Designing a minibinder against a CRAL-TRIO domain

A phenylalanine sits where a greasy helix of this target gives way to a loop, offering a broad aromatic ring to a partner. The target is a CRAL-TRIO domain-containing protein from the fish Etheostoma spectabile, and the binder was a 90-residue miniprotein.

Target sequence: MQVIRPYLRVITHGGYYGEGLNAIIVFSACYLPDSSCPDYHYIMENLFLFVVSSLEMLVAEDYLIIYMNGATPRSKMPGISWLKKCYQMIDRRLRKNLKSLVIAHPTWFIRTVLAISRPFISVKFMSKIQYVHSLDELAEIVSMEQVHVPECVVQ

Starting binder: MKKMSKKDKKKEKKFLKALKKFLKKFRKSLERKKKNGDGGSEDEVLSALADLASASSSDGFFLFFIIFFFFFDGFRDLLSELLFEKFKNQ

That phenylalanine is the target's Phe120. All structures and binding effects described here were computed, and none was measured. Each mutant was made from, and compared with, the best design so far, called the parent sequence. Edited residues belong to the binder, and the residues they touch belong to the target.

1. E12L and K20R changed the binder's first helix, replacing an acid with a hydrophobic residue and one base with another. The starting design had no reliable placement on the target, so neither old residue had known contacts. The pair was predicted to be deleterious. The mutant could not be placed either, leaving no structural explanation.

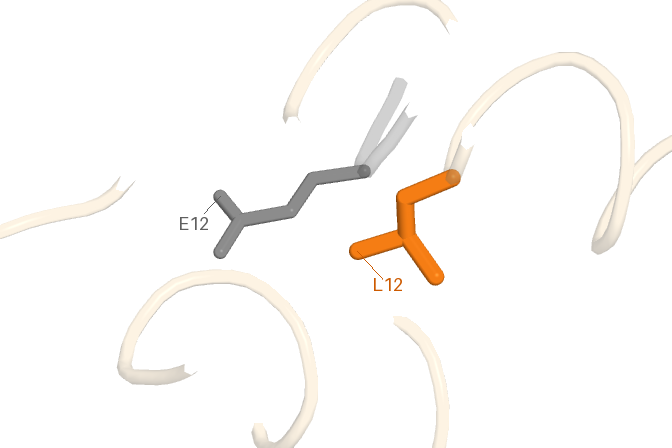
E12L, with the old binder laid onto the new pose and no target residue near enough to draw; close-ups show old side chains in gray, new ones in orange and target residues in blue. Throughout, dashed lines are the polar contacts of just the one model drawn; the text follows the consensus of the predictions, so the two can differ.

2. D8Q removed a charge from the first helix, and L19I moved a branch closer to its backbone. Neither old residue had an established partner. The predicted effect was deleterious, and the binding mode remained uncertain.

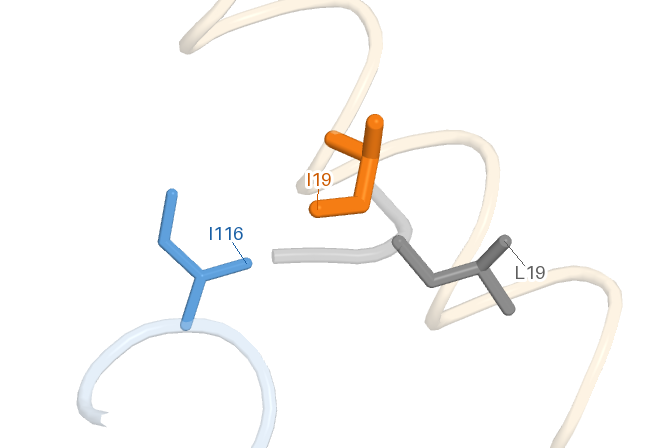
L19I near the target's Ile116, with the old binder laid onto the new pose.

3. L16N made a first-helix position polar, while F72L exchanged a loop aromatic for a smaller hydrophobic residue. The old contacts were again unknown. This combination was predicted to be deleterious, with no trustworthy pose to show why.

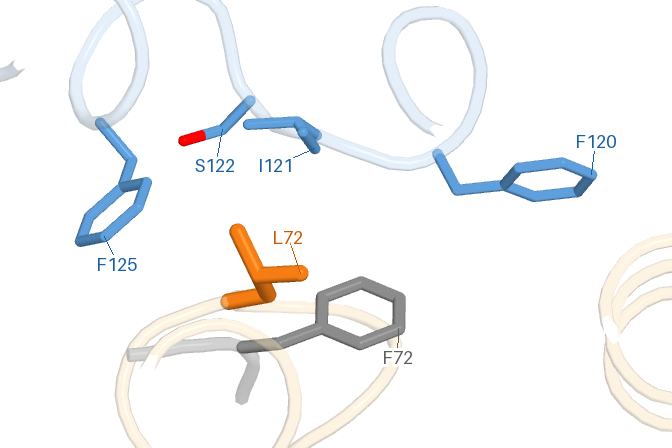
F72L beside the target's Phe120, Ile121, Ser122 and Phe125.

4. D8F and F70W added aromatic bulk to the first helix and a loop, at positions with no defined contacts. Together they were predicted to be deleterious. The larger rings brought no convincing pose.

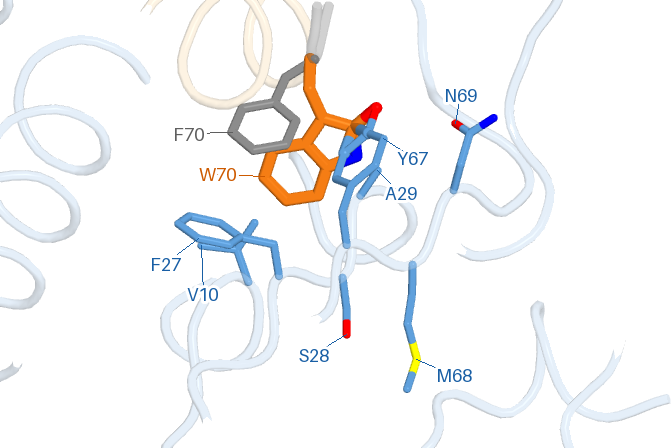
F70W near the target's Phe27, Tyr67 and Asn69, with the old binder laid onto the new pose.

5. F71L, in a loop, and F87M, in the fourth helix, replaced two rings whose partners were unknown. The prediction was roughly neutral, and the parent sequence stayed. Leu71 lay against Ile121, Phe125 and Ile129, while Met87 found no lasting contact. The new packing brought no evident gain.

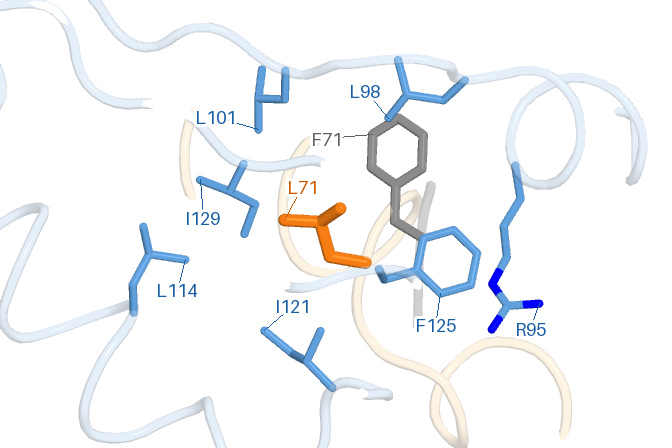
F71L among target residues including Ile121, Phe125 and Ile129.

6. K2P put proline near the binder's N-terminus, and F72D put an acid in the loop after its third helix. Neither old residue had a settled position on the target. The pair was predicted to be strongly beneficial and became the parent sequence. Pro2 only grazed Ala71, and Asp72 only grazed Phe120, too little to explain the gain. Interrupting a long hydrophobic stretch with aspartate may have favored one arrangement, though the two edits were not separated.

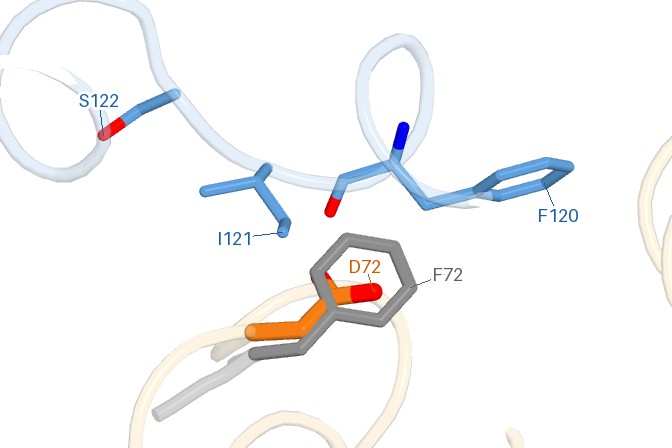
F72D beside the target's Phe120, Ile121 and Ser122.

7. K20N shortened a first-helix residue that rested on Ile116, and L79I reshaped a fourth-helix residue that rested on Tyr87. The mutant was predicted to be deleterious. Asn20 still reached Ile116, but Ile79 hardly met Tyr87, and the binder's Leu83 lost the target's Leu83. Looser packing of the fourth helix may have outweighed a new backbone hydrogen bond to the target's Lys84.

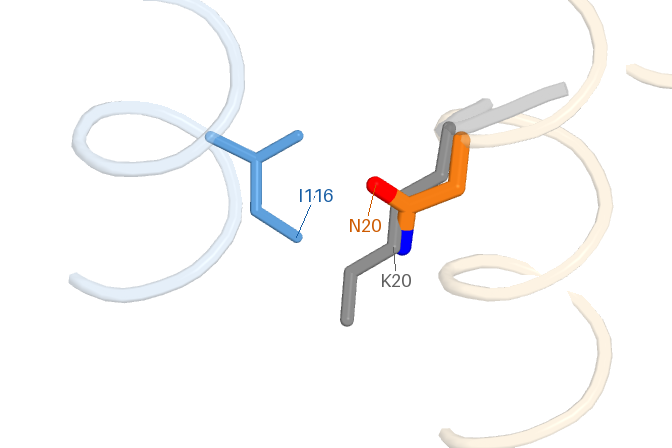
K20N next to the target's Ile116.

8. K7R and L19I both altered the first helix, where Lys7 sat near the like-charged Arg74 and Leu19 lay against Val113 and Ile116. The prediction came out deleterious. Arg7 had no stable partner, Ile19 kept only Ile116, and several contacts elsewhere disappeared. Both mutants containing L19I fared worse, so leucine may suit this helix better, but the edit was never tested alone.

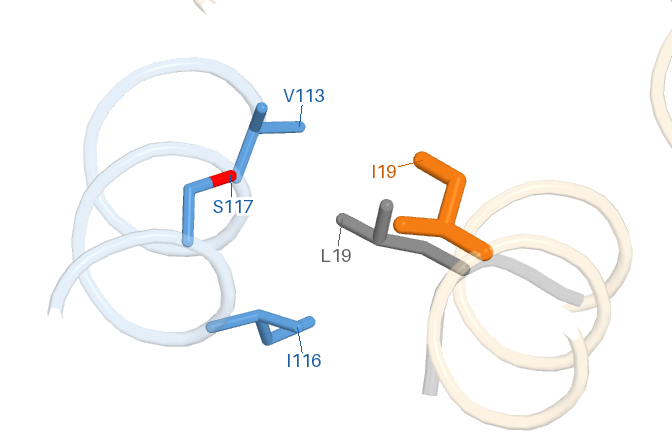
L19I with the target's Val113, Ile116 and Ser117.

9. D59N and F71L changed loops on either side of the third helix. Asp59 had leaned on Phe109, and Phe71 had just brushed Ile121. These edits were predicted to be beneficial and were carried forward. Asn59 hydrogen-bonded to Asn69 and touched both Phe109 and Ile110, Leu71 settled on Phe120, and the binder's Ser57 gained a backbone hydrogen bond with the target's Ser75. A neutral amide probably suited these oily surroundings better than a charge, although Leu71 could share the credit.

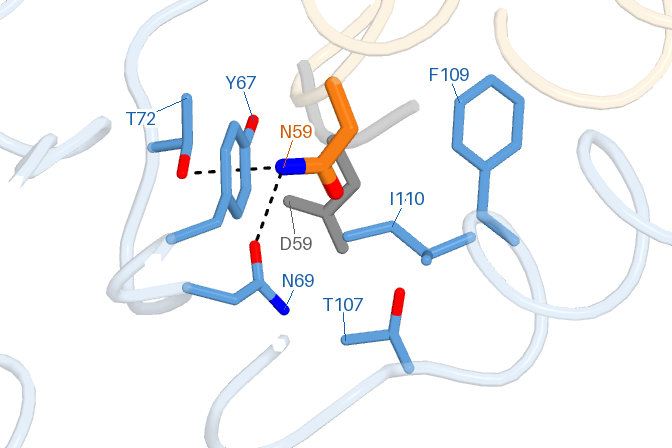
D59N among target residues including Tyr67, Asn69, Phe109 and Ile110.

10. A50W, in the second helix, and A55Y, in the following loop, enlarged two alanines. Ala50 had lightly touched Ile80, and Ala55 had skimmed Ser75 and Lys76. The outcome was predicted to be deleterious. Trp50 reached Met77 and Ile80, but Tyr55 held nothing steadily. The pose shifted and the backbone bond to the target's Ser75 was lost, suggesting that the added bulk displaced the binder.

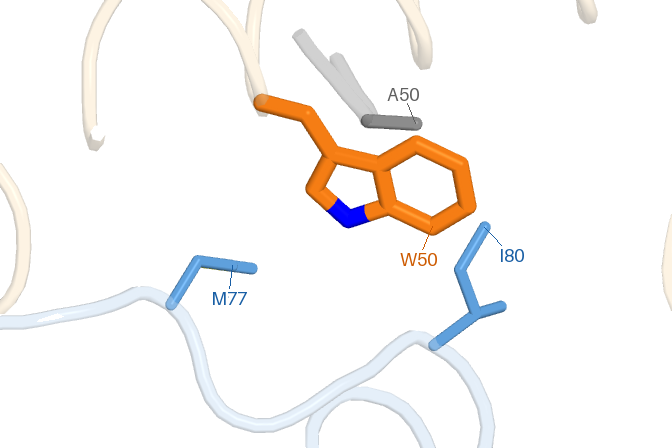
A50W against the target's Met77 and Ile80.

11. F69I replaced a third-helix ring that touched Ile90 and Leu94, while F75Y added a hydroxyl to a fourth-helix ring on Phe120. Predicted to be beneficial, this mutant became the parent sequence. Ile69 contacted Tyr87, Ile90 and Arg95, Tyr75 stayed on Phe120, and the binder's Phe65 gained the target's Phe48, though a few contacts elsewhere lapsed. The smaller isoleucine may have let the third helix seat better, but its effect was not isolated.

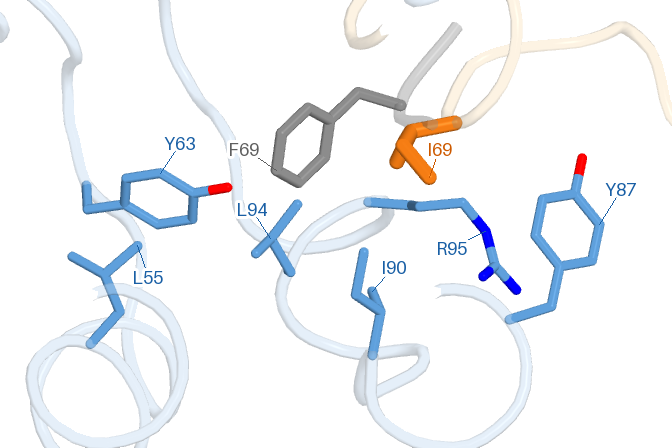
F69I among target residues including Tyr87, Ile90, Leu94 and Arg95.

12. L23N made a first-helix residue polar where it had covered Ile116 and Phe120, and S56D charged a loop residue beside Lys76. The two were predicted to be deleterious. Asp56 formed a salt bridge with Arg74 and hydrogen bonds to Ser35 and the Ser75 backbone, while Asn23 lost Ile116. The new polar bonds perhaps could not repay the loss of hydrophobic cover.

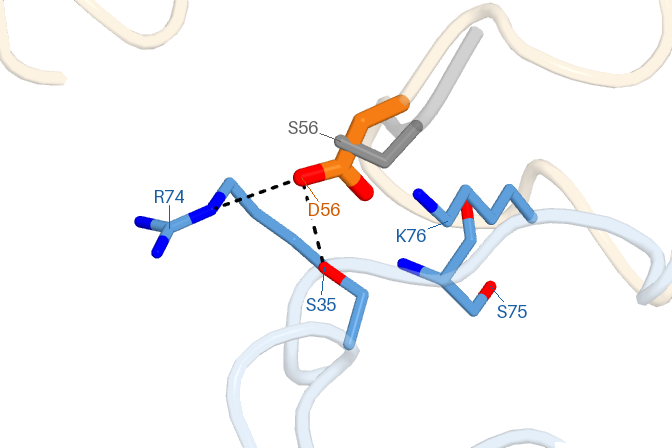
S56D with the target's Ser35, Arg74, Ser75 and Lys76.

13. A55W enlarged the loop alanine that skimmed Ser75 and Lys76. F70V shrank a loop residue that packed against Arg95, Leu98 and Phe125 and shared a backbone hydrogen bond with Ser122. The predicted effect was strongly deleterious. Trp55, like Tyr55 earlier, found no steady partner. Val70 touched Ile121 and Phe125 but lost the other contacts, including the backbone bond. Valine was probably too small to replace the ring, and the tryptophan may have added to the cost.

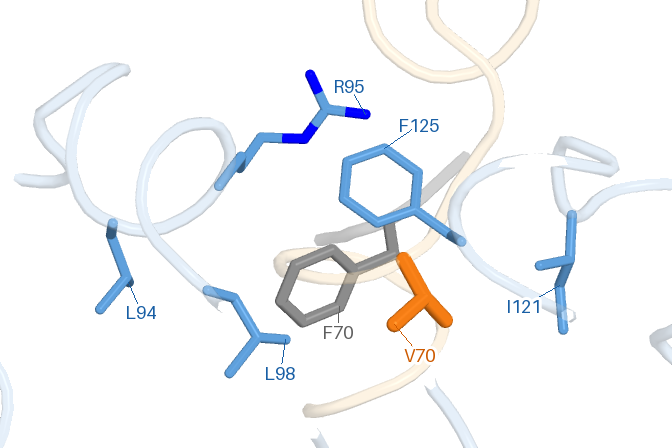
F70V among the target's Leu94, Arg95, Leu98, Ile121 and Phe125.

14. D8N neutralized the first-helix acid paired with Arg74, and L63G removed a third-helix side chain that met Phe109, Ile110, Val113 and Leu114. This mutant was predicted to be deleterious. Asn8 lost the salt bridge, and Gly63 retained only a faint touch on Val113. Either loss could account for the result, and glycine also tends to destabilize helices.

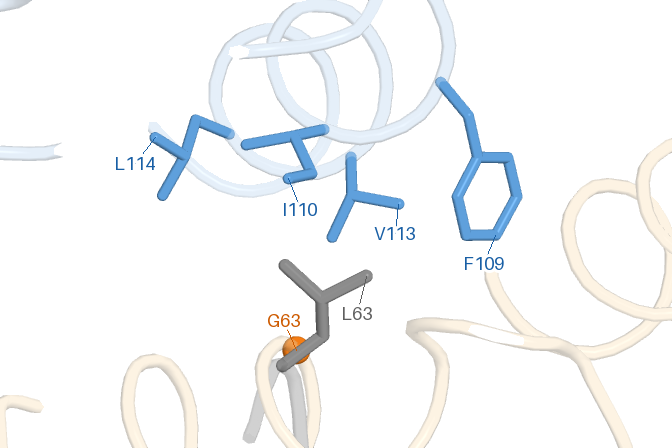
L63G facing the target's Phe109, Ile110, Val113 and Leu114.

15. F15N replaced a first-helix ring lying on Phe109 and Val113, and S56A removed a hydroxyl from the loop residue against Lys76. The prediction for the pair was deleterious. Ala56 kept its contact, whereas Asn15 lost Val113. A small amide on that hydrophobic surface seems the likelier cause.

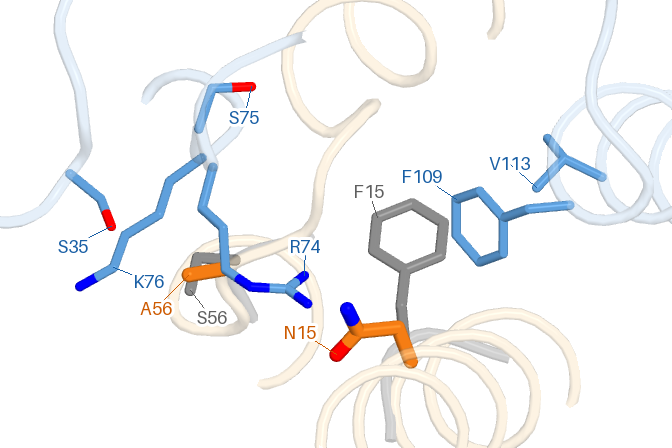
S56A and F15N with the target's Ser35, Arg74, Ser75, Lys76, Phe109 and Val113.

The best design was mutant 11, carrying K2P, D59N, F69I, F71L, F72D and F75Y. It had a confidently modelled interface and was predicted to be far better than the starting design.

Final binder: MPKMSKKDKKKEKKFLKALKKFLKKFRKSLERKKKNGDGGSEDEVLSALADLASASSSNGFFLFFIIFIFLDDGYRDLLSELLFEKFKNQ

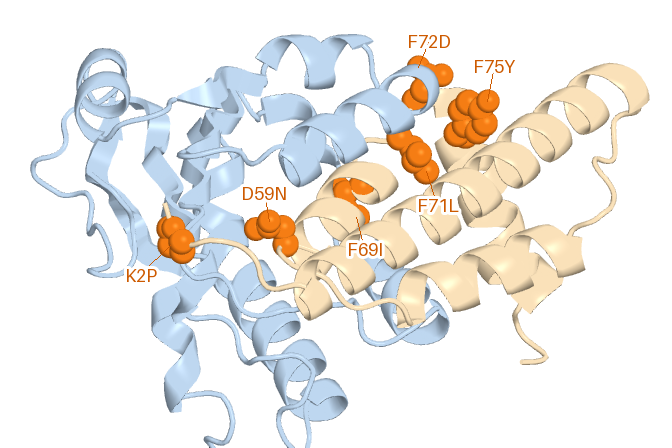
The final complex, with the target in pale blue, the binder in pale orange and side chains that differ from the start as orange spheres.

Although the edits always came in pairs, the predictions favor a consistent pattern. The target's helix from Phe109 to Phe120 wants hydrophobic cover, supplied by the binder's Phe15, Leu19, Leu23 and Leu63, with Leu71 and Tyr75 also on Phe120. The target's Arg95, Leu98 and Phe125 suit a large ring at binder position 70, while its Tyr87 suits Ile69 and Leu79.

Polar residues were favored at particular spots on the binder: an acid at 8 facing the target's Arg74, an amide at 59 by its Asn69, and aspartate at 72, whose backbone bonded to that of Phe120. The predictions argue against bulky aromatics at binder position 55, and against shrinking the main hydrophobic contacts or making them polar, even when new hydrogen bonds appear elsewhere.